A binding site on a small, partly helical protein poses a mixed chemical problem. Charged and polar groups give up their water only at a cost, which a binder must repay with well-placed partners, while nonpolar patches call for side chains of matching shape. The target here was a sequence from aconitate hydratase 2 of Gammaproteobacteria, and the binder was an antibody Fv. All structures and binding effects described below were computed, and none was measured.

Target sequence: MLADYKQHSAERAEKGIPPKPLTAEQVAQLVKLLQSAVPEEGDLLLQLLTHHVPSGVDDAAKIKAEFLDHIAQQKADSPLITREEAVRLLGTMQGDITYSH

Starting Fv: VH: EVQLQESGPSLVKPSQTLSLTCSVTGDSRRNGAWSWIRKFPGNKLEYMGYISFKGRTKYHPSLKSRISITRDTSKNQHYLQLSSVTTEDTATYYCANHLGSYWGEGTLVTVSA VL: DIVLTQSPATLSVTPGDSVSLSCRASQSVLAFIHWYQQKSHESPRLLIKYTNELMSGIPSRFSGSGSGTDFTLSINSVETEDFGMYFCQQTFYYPYTFGGGTKLEIK

A model of the two together, with the target as the first chain:
């Protein structure tokens, strides 16, 4: 996943365009990597989870939200994400999909 | 290649503190956290807790008041302290990486008067 | 805490038999089930992570399947070196928990 994503991101950067959002399958693999990732990859994994997951009702967003919600409720765990970070990221998702009023 | 080795006393008296060391050799940069697991008589395994590469700890709720996991990154060592032990703490203690792809050899600790 | 129930507790077989070991979770753990083998006087050895991901160096006669609450470790044509204890572990909910184990023994 990471090697393919890095290549994809580099190819798009050469054209001056952002990388494509992660698919649901990619987010599911991202969650697994966040549980077991080495330290030097941790910042990249957190950046991907934070900024590169589709918003709204996409299946990718659902996987991210369930993972973060379980960490925030102390039902699940990752050595790379604290409870406080999970709460903050969930708040960002609500801002991304909040109602326009 | 990562290798882990537990060390410490094999006999501890009730009410004392059990102290174990895990020494790690090889490329440890690929591991996000280091764990302690114990196996009781009767083949029951318990995940005791971990310390992450950032020094954050997470402990089994039943051990929270008695357990401390610490580290010395300059020595590539992680430490387990379990206070106020009873005979129910008799077990083989293992250190492992977080998802258990590498395990130490294990050390039997007997708690006996 | 998530309870993992392994069955049978003991499985007596002849080398060459194919077997399935069950692990049932008290609630869904998605695919966050891992399988370990432990032989006498040895440390646990990770065979399969995340339900069906075979670890490097583990023979292809081992495979895993399942989802949610019901998981299976399969051994196709058991060999003499396969006898020992098998444990499942879940890592989706904290605390991480292990099953009680299945002993695979020679008949």
């Amino acid at each position: 996943m990471l090697a393919d994503y890095k290549q994809h991101s580099a190819e798009r950067a050469e054209k001056g365009i952002p990388p494509k959002p992660l698919t649901a399958e990619q987010v599911a693999q991202l969650v697994k990597l966040l549980q077991s990732a080495v330290p030097e990859e941790g910042d990249l994994l957190l950046q991907l989870l934070t900024h590169h997951v589709p918003s709204g009702v996409d299946d990718a967003a659902k996987i991210k939200a369930e993972f973060l919600d379980h960490i925030a409720q102390q039902k699940a765990d990752s050595p790379l994400i604290t409870r406080e970070e999970a709460v903050r990221l969930l708040g960002t998702m609500q801002g991304d999909i909040t109602y326009s009023h | 290649e990562v290798q882990l080795q537990e060390s410490g006393p094999s006999l501890v008296k009730p009410s004392q503190t059990l102290s174990l060391t895990c020494s790690v050799t090889g490329d440890s940069r690929r591991n996000g956290a280091w764990s302690w697991i114990r196996k009781f008589p009767g083949n029951k395994l318990e995940y005791m807790g971990y310390i992450s590469f950032k020094g954050r700890t997470k402990y089994h709720p039943s051990l929270k008041s008695r357990i401390s996991i610490t580290r010395d990154t300059s020595k590539n060592q992680h430490y387990l302290q379990l206070s106020s032990v009873t005979t129910e703490d008799t077990a083989t203690y293992y250190c492992a990486n977080h998802l258990g792809s590498y395990w130490g050899e294990g050390t039997l600790v007997t708690v006996s008067a | 805490d998530i309870v993992l129930t392994q069955s049978p507790a003991t499985l007596s077989v002849t080398p060459g038999d194919s077997v399935s070991l069950s692990c049932r979770a008290s609630q869904s753990v998605l695919a966050f089930i891992h399988w370990y083998q432990q032989k006498s006087h040895e440390s646990p050895r990770l065979l399969i992570k995340y339900t069906n991901e075979l670890m490097s160096g583990i023979p292809s006669r081992f495979s895993g399947s399942g989802s949610g609450t019901d998981f299976t470790l399969s051994i196709n044509s058991v060999e003499t070196e396969d006898f020992g204890m098998y444990f499942c572990q879940q890592t989706f909910y904290y605390p991480y928990t292990f099953g009680g184990g299945t002993k695979l023994e020679i008949k």

Residues are numbered sequentially along each chain, with HC and LC marking the binder's heavy and light chains. The starting Fv had no reliably modelled binding mode. Each variant was built on, and judged against, the best design up to that point, called the incumbent.

## Variant 1: HC Arg29Trp

For HC Arg29Trp, the predicted binding verdict was unfavorable. This replacement in CDR-H1 exchanged a flexible cation for a bulky aromatic ring. Neither design docked convincingly, so contacts could not explain the decline, and the starting Fv remained the incumbent.

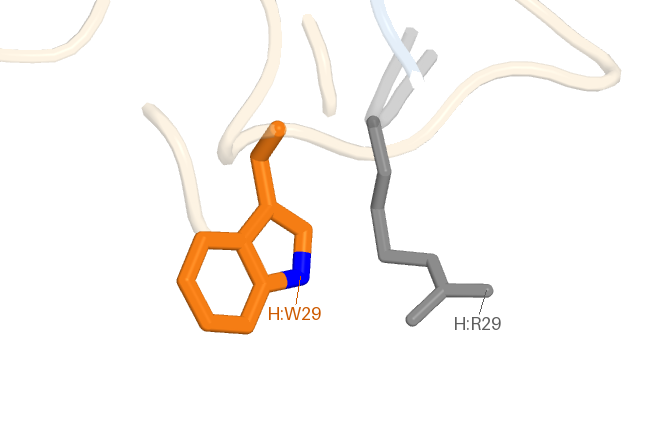
HC Arg29Trp is shown with the old binder laid onto the new pose, the old side chain gray and the new one orange; target residues, blue elsewhere, are too distant to be drawn. Throughout, dashed lines are the polar contacts of just the one model drawn; the description keeps to bonds found in a majority of the models.

## Variant 2: HC His98Tyr

The predicted effect of HC His98Tyr on binding was an improvement. A defined complex emerged, in which the new CDR-H3 tyrosine lay against target Gln35 and Pro79. Aromatic rings pair well with proline, and the larger ring plausibly helped seat the antibody. This variant became the incumbent.

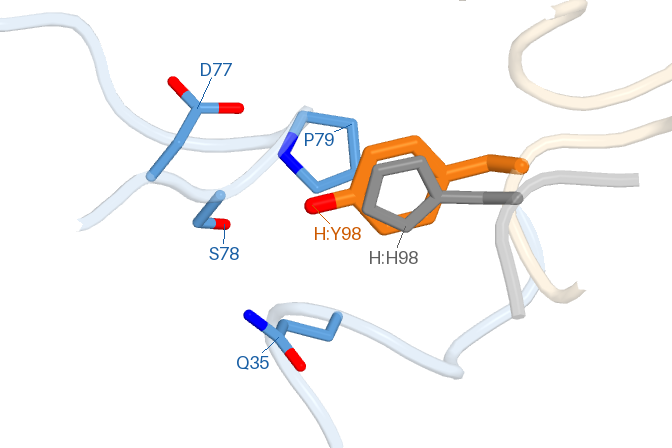
HC His98Tyr is shown with target Gln35, Asp77, Ser78 and Pro79.

## Variant 3: HC Asn31Trp

For predicted binding, HC Asn31Trp was inconsequential. The CDR-H1 asparagine only grazed target Pro39, and the much larger tryptophan did no more. Asparagine was retained.

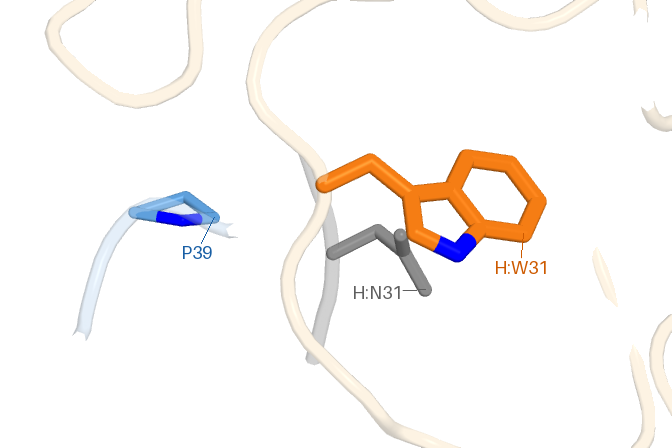
HC Asn31Trp is shown with target Pro39.

## Variant 4: LC Glu53Asn

LC Glu53Asn rendered the binder less potent in the prediction. The CDR-L2 glutamate had formed a salt bridge with target Lys32, whereas the shorter, neutral asparagine made no persistent contact. Leaving the lysine without this counter-charge was the likely cost, and the replacement was discarded.

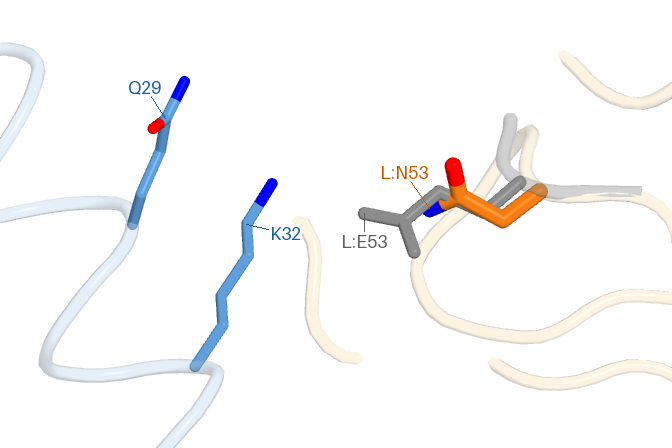
LC Glu53Asn is shown with target Gln29 and Lys32.

## Variant 5: LC Thr91Leu

For LC Thr91Leu, the computed verdict was strongly unfavorable. This CDR-L3 threonine had hydrogen-bonded to target Gln35 through both backbone and side chain, and with leucine the complex was no longer reliably modelled. Leucine lacks the hydroxyl and needs more room, and either difference could have mattered. Threonine stayed.

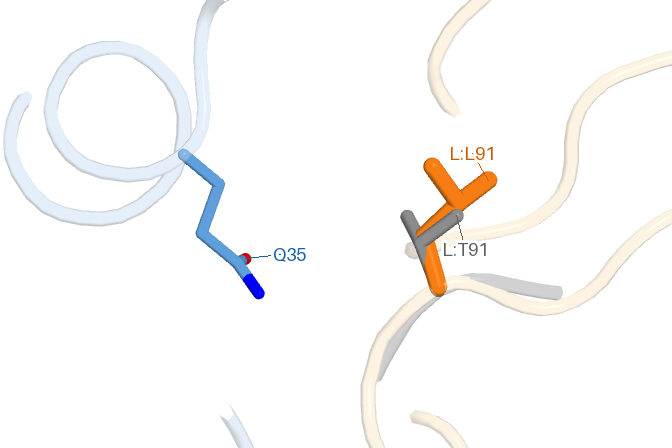
LC Thr91Leu is shown with target Gln35.

## Variant 6: LC Phe32Trp, Phe92Tyr and Tyr94Trp

The joint effect of LC Phe32Trp, Phe92Tyr and Tyr94Trp was a predicted improvement. In CDR-L1, Trp32 covered target Val31, Lys32 and Gln35, as phenylalanine had. In CDR-L3, Tyr92 kept the packing against target His70 and added a hydrogen bond to it, while Trp94 preserved a backbone-to-backbone hydrogen bond with target Lys75 and contact with Ala76. Elsewhere, LC Tyr50 lost its hydrogen bond to the backbone of target Lys32.

Broader rings and the new hydroxyl may each have helped, but their contributions could not be separated. All three replacements were carried forward.

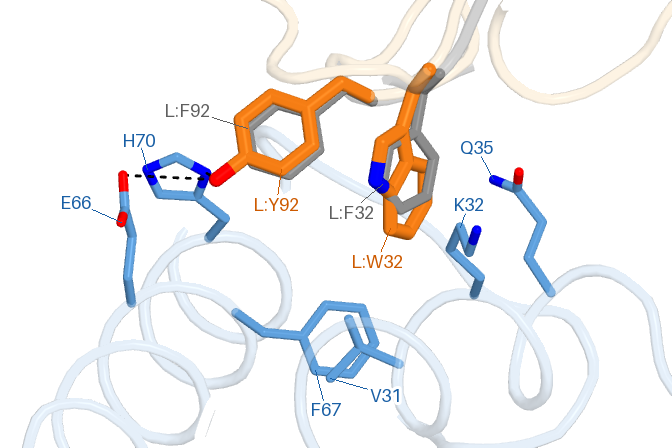
LC Phe32Trp and Phe92Tyr are shown with target Val31, Lys32, Gln35, Glu66, Phe67 and His70.

## Variant 7: LC Trp94Lys

For predicted binding, LC Trp94Lys was very harmful. Tryptophan had rested on target Ala76 while its backbone paired with that of Lys75, but lysine left no dependable binding mode. Lysine has the same backbone groups, so the ring, whether tyrosine or tryptophan, probably held this stretch of CDR-L3 in place. Tryptophan was kept.

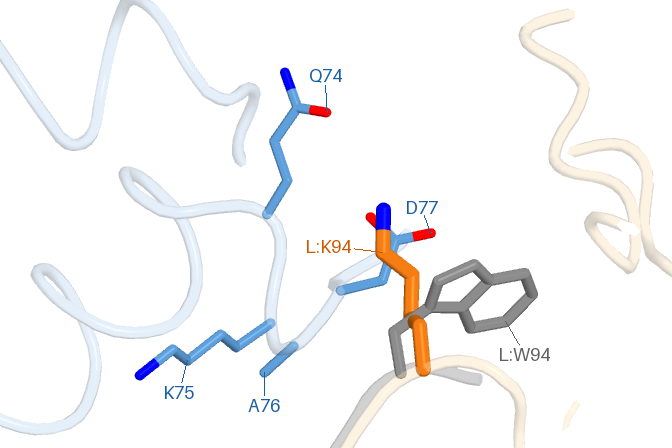
LC Trp94Lys is shown with target Gln74, Lys75, Ala76 and Asp77.

## Variant 8: LC Tyr50Glu

LC Tyr50Glu left the binder far less potent in the prediction. The CDR-L2 tyrosine had lain along target Lys32 and hydrogen-bonded to Gln35, and with glutamate the docking became uncertain. An acid near a lysine might seem attractive, but charge apparently could not substitute for the ring and its hydroxyl. The incumbent stood.

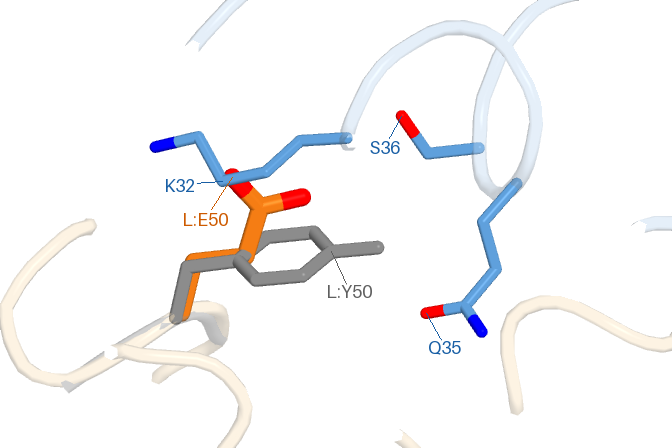
LC Tyr50Glu, laid onto the earlier design's pose, is shown with target Lys32, Gln35 and Ser36.

## Variant 9: HC Arg30Val

For HC Arg30Val, the predicted verdict was neutral. Both side chains merely brushed target Val38, suggesting that this CDR-H1 position was peripheral. LC Tyr50 regained its hydrogen bond to the backbone of target Lys32 without evident benefit, and the replacement was not adopted.

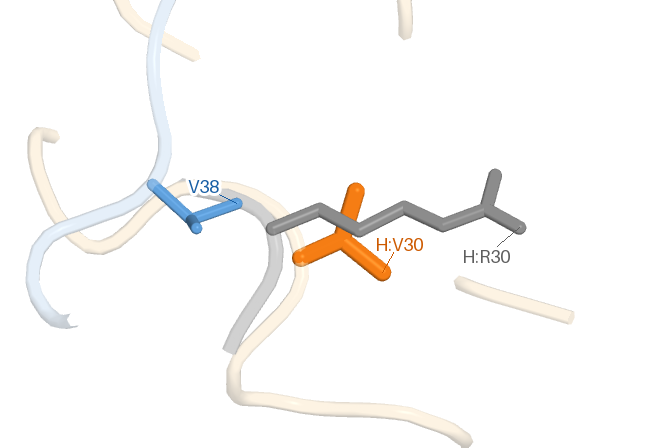
HC Arg30Val is shown with target Val38.

## Variant 10: LC Thr91Ile

The effect of LC Thr91Ile was a large reduction in predicted binding. Isoleucine kept the backbone hydrogen bond to target Gln35 but offered only packing in place of the hydroxyl's bond, and HC Tyr98 lost a hydrogen bond it had been making to target Asp77. Because isoleucine shares threonine's β-branching, that feature was evidently insufficient. Together with the leucine result, this suggested a need for a small, polar side chain, and threonine again stayed.

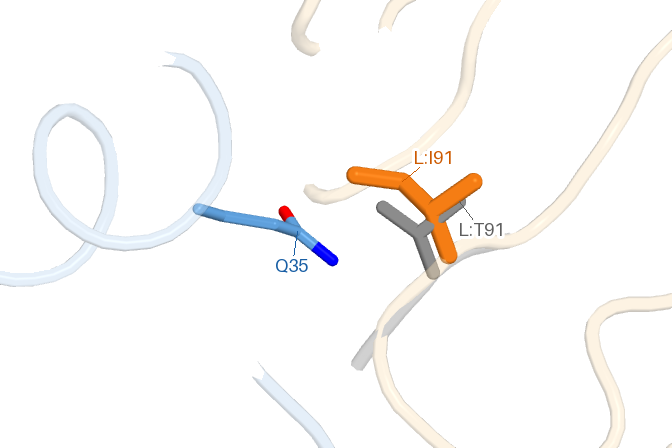
LC Thr91Ile is shown with target Gln35.

## Variant 11: LC Tyr96Arg

For modelled binding, LC Tyr96Arg was harmful. The CDR-L3 tyrosine had linked two parts of the target, hydrogen-bonding to Gln35 in a helix and to the backbone of Asp77 in a loop. Arginine scarcely reached Gln35 and formed no salt bridge with Asp77. Contacts from HC Leu99 to target Gln35 and from LC Tyr93 to target His70 also disappeared, so the cost may have come partly from a wider loosening. The variant was rejected.

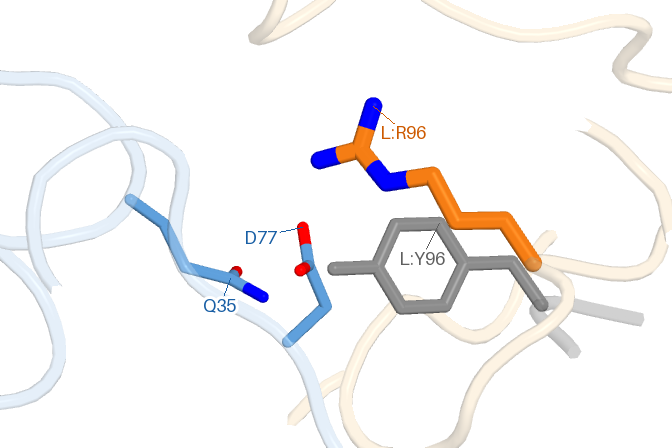
LC Tyr96Arg is shown with target Gln35 and Asp77.

## Variant 12: HC Asn31Tyr

HC Asn31Tyr rendered the binder neither more nor less potent in the prediction. Like asparagine and tryptophan, tyrosine made only glancing contact with target Pro39. Aromatic bulk seemed to have little to engage here, and the incumbent was unchanged.

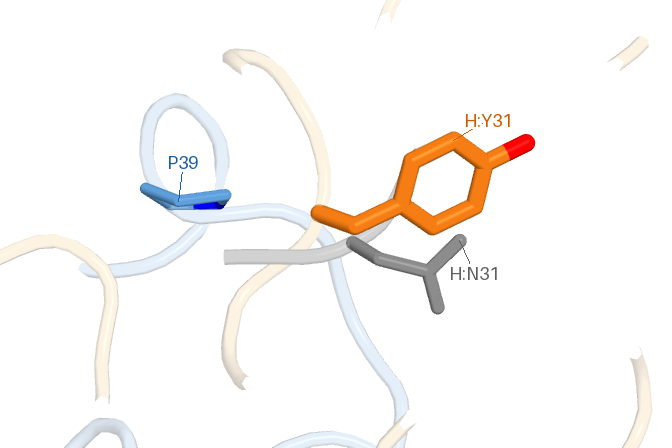
HC Asn31Tyr is shown with target Pro39.

## Variant 13: HC Lys58Arg

For HC Lys58Arg, the computed verdict was favorable. The CDR-H2 lysine had packed against target Asp77, formed a salt bridge with it and hydrogen-bonded to the backbone of Ala76. Arginine preserved all of this and also reached the backbone of target Gln74, probably because its guanidinium group donates hydrogen bonds in several directions. HC Arg56 gained a bond to the backbone of target Pro79, and LC Tyr50 recovered its bond to that of target Lys32. This variant became the incumbent.

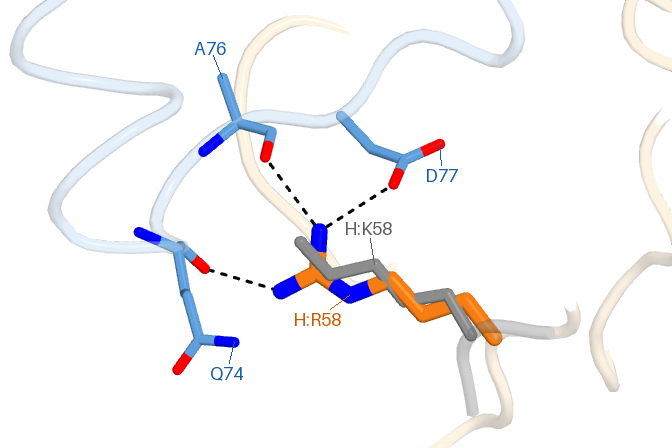
HC Lys58Arg is shown with target Gln74, Ala76 and Asp77.

## Variant 14: LC Tyr92Ile

The predicted effect of LC Tyr92Ile on binding was a large reduction. Tyrosine had packed against target His70 and hydrogen-bonded to it, whereas isoleucine gave no credible complex. Phenylalanine had earlier supported docking without a hydroxyl, so the loss of the flat aromatic face was the likelier cause. Tyrosine was retained.

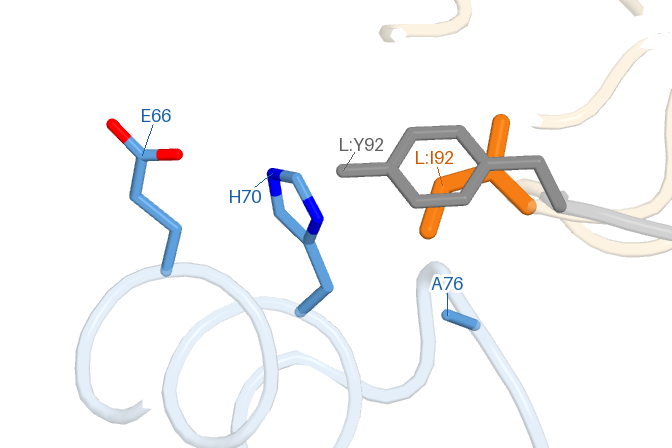
LC Tyr92Ile is shown with target Glu66, His70 and Ala76.

## Variant 15: LC Ala31Asp

For predicted binding, LC Ala31Asp was beneficial. The CDR-L1 alanine had made no lasting contact, but aspartate formed a salt bridge with target Lys32, while LC Glu53 lost its own. The lysine thus changed partners, and the gain may have reflected better geometry or a more negative local environment. The replacement was carried forward.

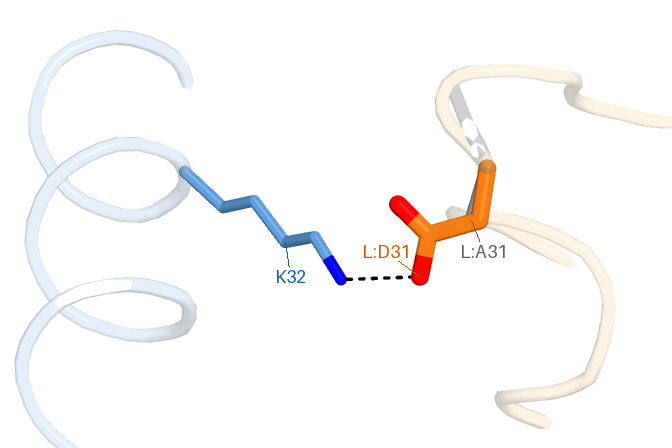
LC Ala31Asp is shown with target Lys32.

## Variant 16: HC Leu99Thr, LC Tyr93Phe and LC Tyr96Lys

Together, HC Leu99Thr, LC Tyr93Phe and LC Tyr96Lys left predicted potency about the same. In CDR-H3, leucine's packing on target Gln35 and Ser36 dwindled to a slight touch on Gln35. LC Phe93 kept contact with target Lys75 but not His70, and LC Lys96 made none of tyrosine's hydrogen bonds. LC Thr91 also lost its side-chain bond to target Gln35. Meanwhile, HC Arg30 packed against target Val38, and LC Tyr92 bonded to target His70 through its side chain instead of its backbone.

These contacts did not readily explain the neutral outcome, which cautioned against treating LC Tyr96, or any single hydrogen bond, as indispensable. None of the three replacements was adopted.

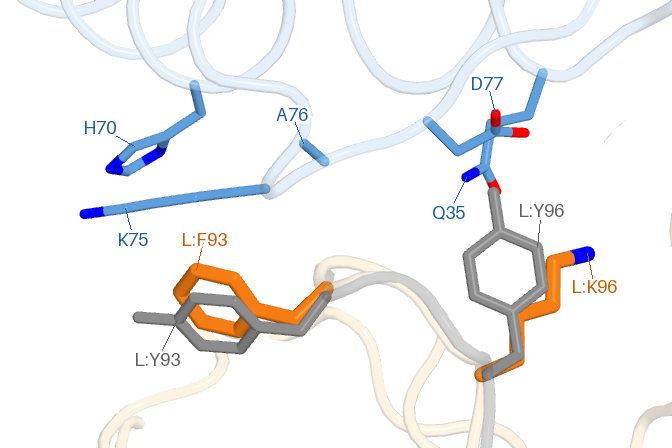
LC Tyr93Phe and Tyr96Lys are shown with target Gln35, His70, Lys75, Ala76 and Asp77.

## The final design and the target's preferences

The best design overall was variant 15, which combined HC Lys58Arg and His98Tyr with LC Ala31Asp, Phe32Trp, Phe92Tyr and Tyr94Trp. It was predicted to bind far better than the starting Fv, through a confidently modelled interface.

Final Fv: VH: EVQLQESGPSLVKPSQTLSLTCSVTGDSRRNGAWSWIRKFPGNKLEYMGYISFKGRTRYHPSLKSRISITRDTSKNQHYLQLSSVTTEDTATYYCANYLGSYWGEGTLVTVSA VL: DIVLTQSPATLSVTPGDSVSLSCRASQSVLDWIHWYQQKSHESPRLLIKYTNELMSGIPSRFSGSGSGTDFTLSINSVETEDFGMYFCQQTYYWPYTFGGGTKLEIK

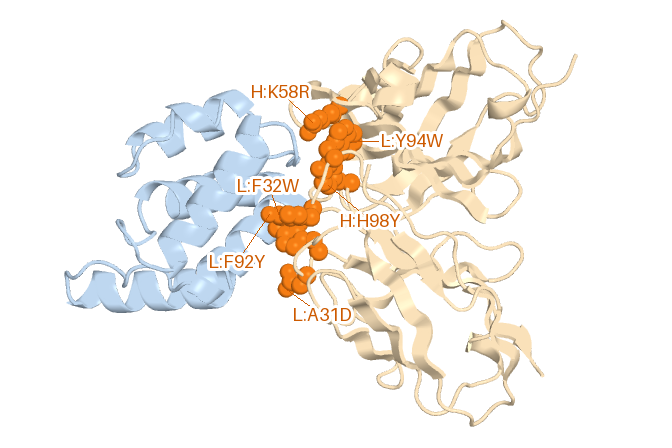
The whole final complex is shown with the target pale blue, the binder pale orange and the side chains that differ from the start as orange spheres.

Along the target helix bearing Lys32 and Gln35, the predictions favored aromatic cover from LC Trp32 and Tyr50, a small hydroxyl-bearing residue at LC 91, and an acidic partner for Lys32, best supplied with LC Asp31 present. HC Tyr98 and LC Tyr96 connected target Gln35 to the loop around Asp77. That loop favored arginine at HC 58, which paired with the acid and reached the neighboring backbone. HC Tyr50, Phe53 and Arg56 also engaged the loop, although they were never varied. Aromatic rings were preferred at LC 92, against target His70, and at LC 94, beside target Lys75 to Asp77.

The predictions disfavored larger aliphatic residues at LC 91, the nonaromatic replacements tried at LC 50, 92 and 94, arginine at LC 96, and removal of the acidic partner of target Lys32. The replacements at HC 30 and 31 offered nothing. Overall, they favored keeping the central aromatic rings and adding charged groups where a complementary partner lay within reach.